# An antibody Fv against a Ligilactobacillus LXG domain-containing protein

The target was an LXG domain-containing protein from Ligilactobacillus.

Target sequence: MRRVNVNQYLGAINNVLDSTQKMSAKMDPYFNIFRSALNDDEEIEAEDYQATQVSFGEGVKQYQTNLTTLEKAQAPAQLIGVHRNLIAHYREFVKGCEAMNASIDYQDHQVDRKQFDAAEKAQETAMDKVNRSVQKIIRGLHLA

Starting Fv, numbered sequentially along each chain: VH: EVQLQESGPSLVKPSQTLSLTCSVTGDPKLLDAWSWIRKFPGNKLEYMGYISFSGNTDYHPSLKSRISITRDTSKNQYYLQLNSVTTEDTATYYCASKNLDVWGAGTTVTVSS VL: DIVLTQSPATLSVTPGDSVSLSCRASQSIKKFLHWYQQKSHESPRLLIKYAKVRESGIPSRFSGSGSGTDFTLSINSVETEDFGMYFCQQSVTDVLTFGGGTKLEIK

Structure prediction before any mutation:
Amino acid sequence: MRRVNVNQYLGAINNVLDSTQKMSAKMDPYFNIFRSALNDDEEIEAEDYQATQVSFGEGVKQYQTNLTTLEKAQAPAQLIGVHRNLIAHYREFVKGCEAMNASIDYQDHQVDRKQFDAAEKAQETAMDKVNRSVQKIIRGLHLA
Amino acid sequence: EVQLQESGPSLVKPSQTLSLTCSVTGDPKLLDAWSWIRKFPGNKLEYMGYISFSGNTDYHPSLKSRISITRDTSKNQYYLQLNSVTTEDTATYYCASKNLDVWGAGTTVTVSS
Amino acid sequence: DIVLTQSPATLSVTPGDSVSLSCRASQSIKKFLHWYQQKSHESPRLLIKYAKVRESGIPSRFSGSGSGTDFTLSINSVETEDFGMYFCQQSVTDVLTFGGGTKLEIK
């Protein structure tokens, strides 16, 4: 049976985006601690490195799971192209999150500032594209 | 930058439903979520609940039986309904971003017979 | 619900004084503690997020500290525009709660 249930499809998209927002909120304290310390040339406490390692590790795993959910979702025929773009942009977001996590040396308590900054920008750019793809999907569902 | 503005009646009778609108302008992002907070006489703040971009809601347990938060995404408007109000619901009502970093100007609602 | 207790209720100071405002949580909220300023006839303004991270545009005389249950907002050399209400707020749970506030007033 090849019939696509629009409500199930939209539900899958919404679950991924809700999960992304919830995980981002849990990571946000640690992102802000690192961003503030980098901007002010301040030391970051060992406790904060340890907590960030746990939080960012969980975040990357959740975002990778979300990407798999998008890859498995069955888009309506008229939205397959837009859905493929959504997958590509979400994958860029995941890579940005992985790059930010990799910019932090949790053993030596060092941060690669250049990689951290680039990863932040990559995540922001990718999420803007994710948002635009979702808008196209919502518009296409109302017009279908 | 995002701007928030509350609107609705300034006076509501007990047992009626309080209905408020939050209008969002500027450059809101699709994934943004919006909250309602109220400030009672005496400066006590109470978080009421939020609505996500997907329409999922989460309400303060003490209000769950009589609160409803809804939206019209085509208008970037978010709505608060509070049923069966009493004089104890007299407060200034704010809408804000989910993280409470952007607040509306607030609208004062008096519940009086 | 997580109860936040702010002290003192009122703090009377002269411009130029340095002050500390306390917020204590009924259980650990880690670093999920935020500080707001509200002046008369204005909406609340976020000052400090996550216990110690200053919001963009907030003067450096404002600083925050603490973790777990005991948190402090410090204002170094109070200026005349700083008088008003200060609230703490926790976000460790989805049921957000606020402290009762501290009024900073001119002596």
């Amino acid at each position: 049976m090849r019939r696509v249930n629009v409500n199930q499809y939209l539900g899958a998209i919404n679950n991924v985006l809700d999960s992304t927002q919830k995980m981002s909120a849990k990571m946000d304290p640690y992102f802000n601690i690192f961003r503030s310390a980098l901007n002010d040339d301040e030391e970051i406490e060992a406790e904060d490195y340890q907590a960030t390692q746990v939080s960012f590790g969980e975040g990357v795993k959740q975002y990778q799971t979300n990407l798999t959910t998008l890859e498995k979702a069955q888009a309506p025929a008229q939205l397959i192209g837009v859905h493929r773009n959504l997958i590509a942009h979400y994958r860029e977001f995941v890579k940005g999150c992985e790059a930010m996590n990799a910019s932090i040396d949790y053993q030596d308590h060092q941060v690669d500032r250049k990689q951290f900054d680039a990863a932040e920008k990559a995540q922001e750019t990718a999420m803007d594209k994710v948002n635009r793809s979702v808008q196209k999907i919502i518009r296409g569902l109302h017009l279908a | 930058e995002v701007q928030l503005q509350e609107s609705g009646p300034s006076l509501v009778k007990p047992s009626q439903t309080l209905s408020l609108t939050c209008s969002v302008t500027g450059d809101p992002k699709l994934l943004d979520a919006w909250s309602w907070i109220r400030k009672f006489p005496g400066n006590k703040l109470e978080y009421m609940g939020y609505i996500s971009f997907s329409g999922n809601t989460d309400y303060h347990p003490s209000l769950k039986s009589r609160i409803s938060i809804t939206r019209d995404t085509s208008k970037n408007q978010y709505y608060l309904q509070l049923n069966s109000v009493t004089t104890e619901d007299t407060a200034t009502y704010y809408c804000a971003s989910k993280n409470l970093d952007v607040w509306g100007a607030g609208t004062t609602v008096t519940v009086s017979s | 619900d997580i109860v936040l207790t702010q002290s003192p209720a009122t703090l009377s100071v002269t411009p130029g004084d340095s002050v500390s405002l306390s917020c204590r949580a009924s259980q650990s909220i880690k670093k999920f503690l935020h500080w707001y300023q509200q002046k008369s006839h204005e909406s609340p303004r976020l000052l400090i997020k996550y216990a110690k991270v200053r919001e963009s545009g907030i003067p450096s005389r404002f600083s925050g500290s603490g973790s777990g249950t005991d948190f402090t907002l410090s204002i170094n050399s109070v200026e005349t525009e700083d008088f008003g209400m200060y609230f703490c707020q926790q976000s460790v749970t989805d049921v957000l709660t606020f402290g009762g506030g501290t009024k900073l007033e001119i002596k």

All structures and binding effects described here were computed rather than measured.

## CDR-H1 and the light-chain contacts

Heavy-chain L31→F was predicted to have essentially no effect on binding. This CDR-H1 leucine had rested against target L17 and N131, with its backbone hydrogen-bonded to Q21. The phenylalanine kept L17 and N131 and also lay against Q21 and M127, but the hydrogen bond was gone. The extra surface may simply have offset that loss. The starting Fv remained the working design.

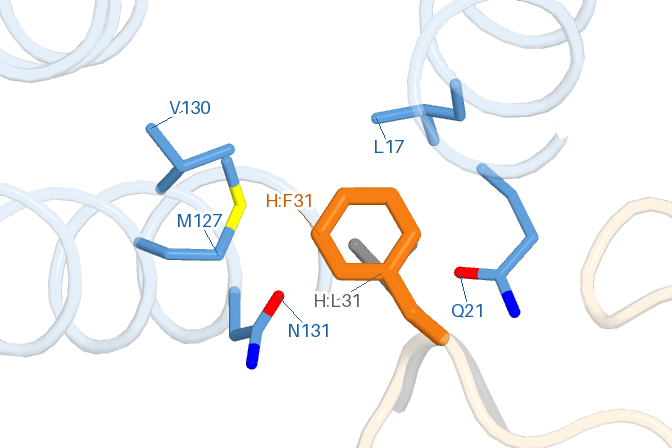
Heavy-chain L31→F near target L17, Q21, M127 and N131, with the old side chain gray, the new one orange and target residues blue. Dashes in these pictures mark polar contacts in a single prediction; the description keeps to bonds found in a majority of the models.

The variant with light-chain F32→T and K49→L was predicted to bind far less tightly than the working design. F32, in CDR-L1, had covered target P29, and K49, a framework residue, had hydrogen-bonded to target N32. Threonine offers a proline much less nonpolar surface, and a leucine side chain cannot hydrogen-bond. Either could have mattered, but the variant could not be placed reliably on the target, so its contacts were unknown. Both mutations were dropped.

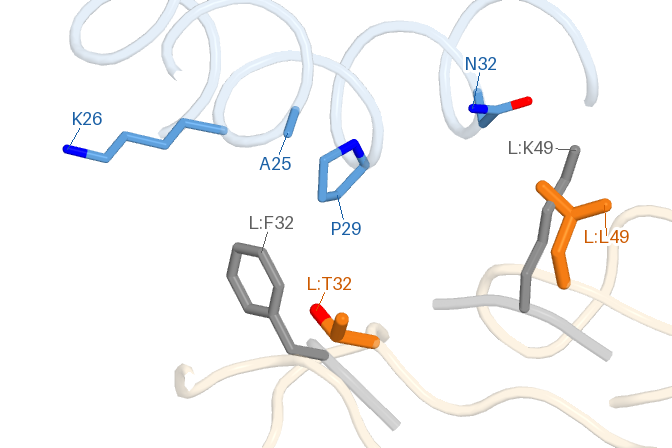
Light-chain F32→T and K49→L beside target A25, K26, P29 and N32.

The light-chain K31→W change badly hurt predicted binding and was discarded. This CDR-L1 lysine had formed a salt bridge with target D48. With tryptophan there, no trustworthy complex emerged. Losing the positive charge beside an acidic residue was a plausible cause, though the bulk of the indole could have contributed.

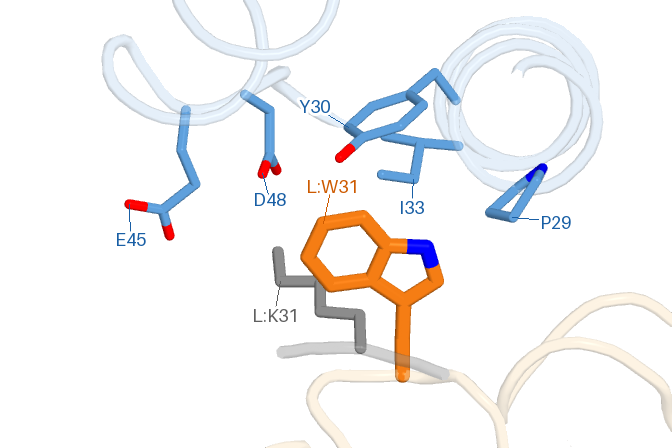
Light-chain K31→W among target P29, Y30, I33, E45 and D48.

Combining heavy-chain K29→Q with light-chain V53→Q gave a much weaker predicted binder. Heavy-chain K29, in CDR-H1, had only grazed target D128, whereas light-chain V53, in CDR-L2, had sat against target N32, I33 and S36. A longer, polar glutamine might have fitted that site poorly, but the binding mode was uncertain and the two effects could not be separated. The working design stayed as it was.

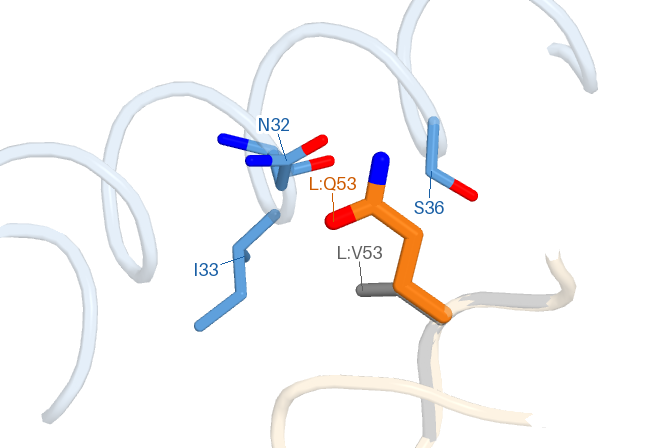
Light-chain V53→Q, laid onto the earlier design's pose, with target N32, I33 and S36.

## CDR-H2 and the surface around target P29 and N32

With heavy-chain K29→R and F53→L and light-chain K49→H introduced together, the computed verdict was impairment. Heavy-chain F53, in CDR-H2, had leaned on target L17 and D18, and the leucine retained only L17. Light-chain H49 just brushed target N32, where the lysine had made a hydrogen bond. Heavy-chain R29 stayed peripheral, skimming target N131 instead of D128. The thinner packing and the missing hydrogen bond were both reasonable explanations, and none of the three mutations was kept.

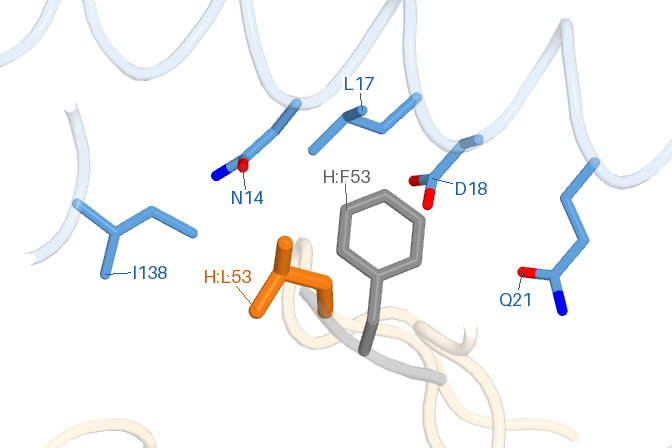
Heavy-chain F53→L beside target N14, L17, D18, Q21 and I138.

Light-chain F32→M together with V53→I improved predicted binding, and this variant became the working design. The methionine covered target P29 as the phenylalanine had, suggesting that the proline could accept a flexible nonpolar chain in place of a ring. The isoleucine held target N32 and S36 but no longer met I33. Across the interface, heavy-chain F53 picked up target I138. The local contacts did not explain the gain, and neither mutation could be credited alone.

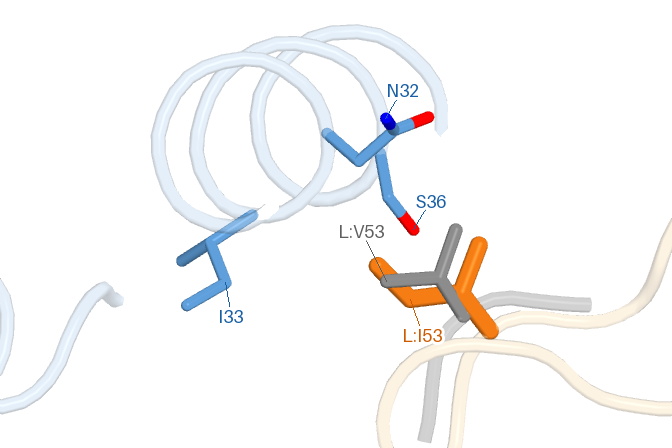
Light-chain V53→I against target N32, I33 and S36.

A variant carrying heavy-chain S54→N and N56→D and light-chain Y50→F was modelled as binding far less tightly than the working design. In CDR-H2, S54 and N56 had both hydrogen-bonded to target D18. The new N54 bonded to target N14 instead, while D56 found no lasting partner. Heavy-chain S52 also lost its bond to D18, although F53 now lay against that residue. Heavy-chain L30 and L31 slipped off target N131 and M127, respectively.

In CDR-L2, F50 preserved the tyrosine's packing on target D28, P29 and N32 but lacked the hydroxyl that had bonded to D28. Two target carboxylates had thus lost hydrogen-bond donors, and one had acquired an acidic neighbour. That probably accounted for the drop, and the variant was set aside.

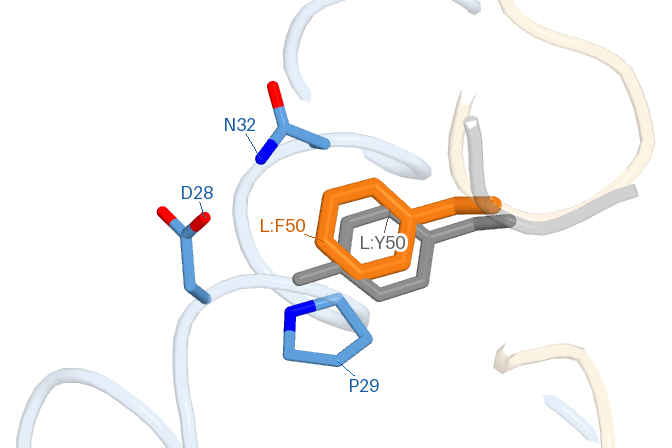
Light-chain Y50→F over target D28, P29 and N32.

The heavy-chain S54→F and N56→D changes together were also very damaging to predicted binding. They again removed side chains that had hydrogen-bonded to target D18, this time putting a large ring where serine had fitted beside target N14. No dependable complex was obtained, so crowding and charge repulsion remained conjectures. The result did suggest that disturbing this loop was costly even with light-chain Y50 intact. Neither mutation was carried forward.

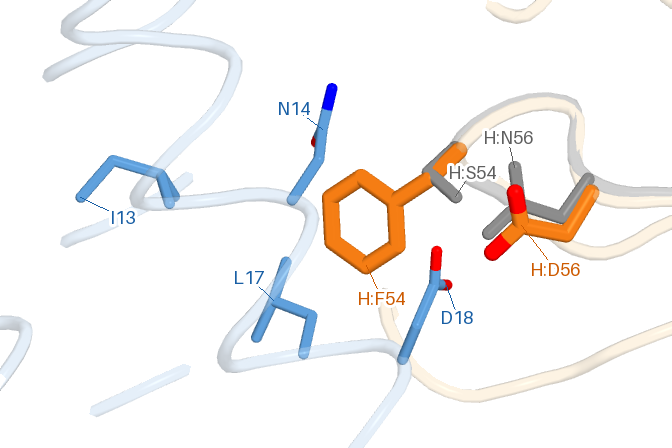
Heavy-chain S54→F and N56→D, laid onto the earlier design's pose, near target I13, N14, L17 and D18.

## CDR-H1, the light-chain loops and CDR-H3

Heavy-chain K29→S and L31→F, with light-chain I53→V, produced a stronger predicted binder, which became the working design. By this stage heavy-chain L31 had been contacting target L17, T20, Q21 and M127. The phenylalanine exchanged Q21 for V130, giving its ring largely nonpolar surroundings. Heavy-chain S29, like the lysine, scarcely reached target N131, and heavy-chain L30 lost its packing there. The restored light-chain valine touched target N32 and S36, just as the isoleucine had.

The ring's new setting was an appealing explanation, but L31→F alone had been neutral in the starting Fv. The gain could only be assigned to the combination.

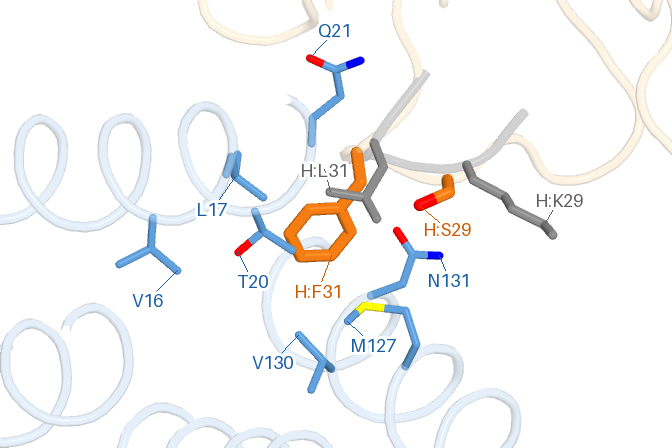
Heavy-chain L31→F and K29→S near target L17, T20, Q21, M127, V130 and N131.

When light-chain K31→V and Y50→H were introduced, the prediction was severe impairment, and both were rejected. K31 had been forming salt bridges with target E45 and D48, whereas valine made only glancing contact with target P29, Y30 and I33. The histidine still covered target D28, P29 and N32, but its hydrogen bond went to N32 rather than D28, and light-chain K49 lost its own bond to N32. Light-chain K52 gained contact with target I33 and a salt bridge to D48, evidently without compensating. As with K31→W, the lost charge was a likely contributor.

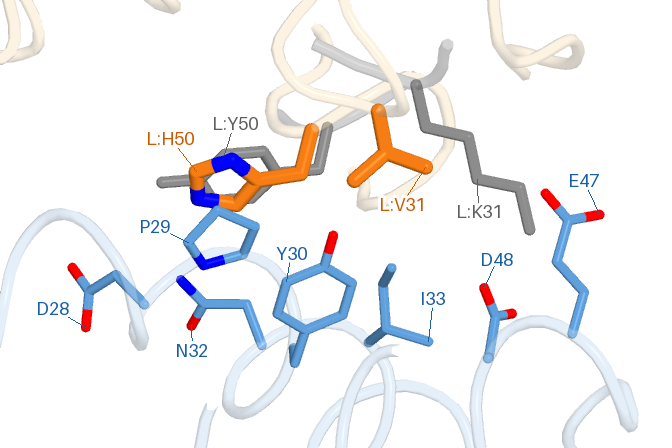
Light-chain Y50→H and K31→V with target D28, P29, Y30, N32, I33 and D48.

Heavy-chain K98→Y improved computed binding and joined the working design. This CDR-H3 lysine had made only marginal contact with target Q21, and the tyrosine lightly touched both Q21 and A25. The mutation was made alone, so the gain belonged to it, yet such faint contacts explained little. A ring may have suited the small nonpolar surface of A25 better than a charged chain.

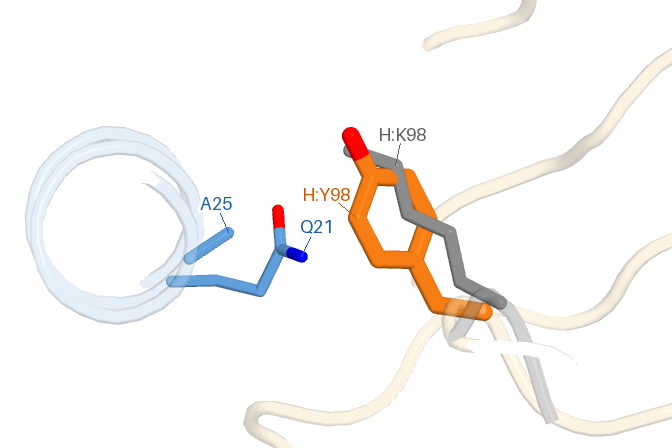
Heavy-chain K98→Y next to target Q21 and A25.

## Heavy-chain position 30

The heavy-chain L30→S variant was predicted to bind less tightly than the working design and was not kept. The leucine had lain against target V134 and Q135, with a backbone hydrogen bond to N131. Serine retained that bond and the V134 contact and added another hydrogen bond to N131, but it lost the packing on Q135. Heavy-chain F53 also let go of target I138. The added polar contact apparently did not repay the loss of nonpolar surface.

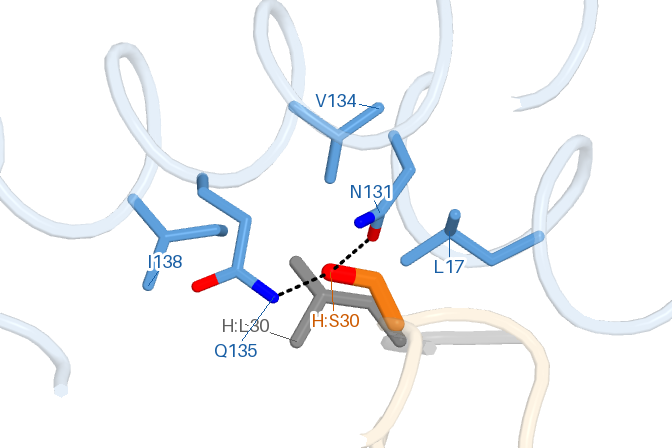
Heavy-chain L30→S beside target L17, N131, V134, Q135 and I138.

The heavy-chain L30→V change helped predicted binding and was taken into the working design. Valine preserved the backbone bond to target N131 and the V134 contact, and it traded Q135 for packing against L17 and N131. Heavy-chain F53 lost target I138 here too, so that loss and the Q135 contact were unlikely to explain the serine result. More probably, the site preferred a nonpolar side chain, and the compact, branched valine fitted best between target L17 and V134.

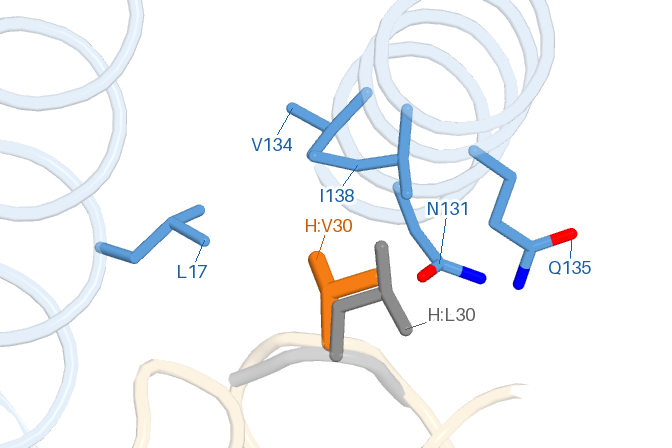
Heavy-chain L30→V among target L17, N131, V134, Q135 and I138.

Pairing heavy-chain V30→S with light-chain Y50→N gave a far weaker modelled binder, leaving the working design unchanged. The serine hydrogen-bonded to target N131 and Q135 but gave up the valine's packing on L17, N131 and V134. The asparagine touched target P29 and bonded to N32 but no longer reached D28.

Elsewhere, heavy-chain D27 lost a salt bridge to target R132, and light-chain K49 lay against target N32 without hydrogen-bonding to it. Light-chain K52 gained target I33 and a salt bridge to E45. Serine had already been unfavorable at heavy-chain position 30, and losing the tyrosine probably added to the cost.

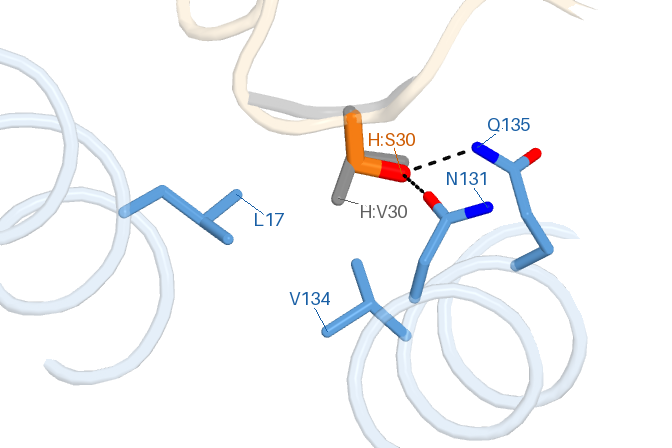
Heavy-chain V30→S near target L17, N131, V134 and Q135.

## What this target wants from a binder

The best design carried heavy-chain K29→S, L30→V, L31→F and K98→Y, plus light-chain F32→M. It was predicted to bind far better than the starting Fv, and its interface was modelled with confidence.

Final sequence: VH: EVQLQESGPSLVKPSQTLSLTCSVTGDPSVFDAWSWIRKFPGNKLEYMGYISFSGNTDYHPSLKSRISITRDTSKNQYYLQLNSVTTEDTATYYCASYNLDVWGAGTTVTVSS VL: DIVLTQSPATLSVTPGDSVSLSCRASQSIKKMLHWYQQKSHESPRLLIKYAKVRESGIPSRFSGSGSGTDFTLSINSVETEDFGMYFCQQSVTDVLTFGGGTKLEIK

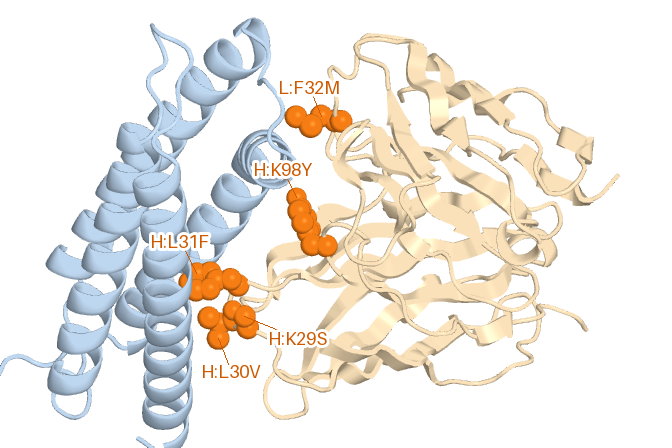
The whole final complex, with the target pale blue, the binder pale orange and side chains that differ from the start as orange spheres.

On the heavy chain, the predictions favored nonpolar side chains against the helical surface formed by target L17, M127, V130 and V134. Valine did best at position 30, leucine or phenylalanine served at 31, and F53 also covered target L17. Tyrosine was preferred to lysine at 98, where it rested on target A25 in the final model. Polar contacts surrounded this core: heavy-chain S52 and S54 bonded to target D18, heavy-chain Y50 to target K22, and heavy-chain D27 paired with target R132.

On the light chain, they favored a positive K31 facing target E45 and D48, methionine or phenylalanine at 32 over target P29, and K49 as a donor to target N32. Valine or isoleucine suited position 53. Light-chain Y50 supplied both a ring for packing and a hydroxyl for target D28. Every variant that replaced it fared far worse, although each carried other mutations too.

The predictions argued against serine at heavy-chain position 30 and against removing the charge at light-chain 31. With less certainty about the individual residues, they also disfavored bulky or acidic replacements for the donors around target D18 and the loss of the hydrogen bond to target D28.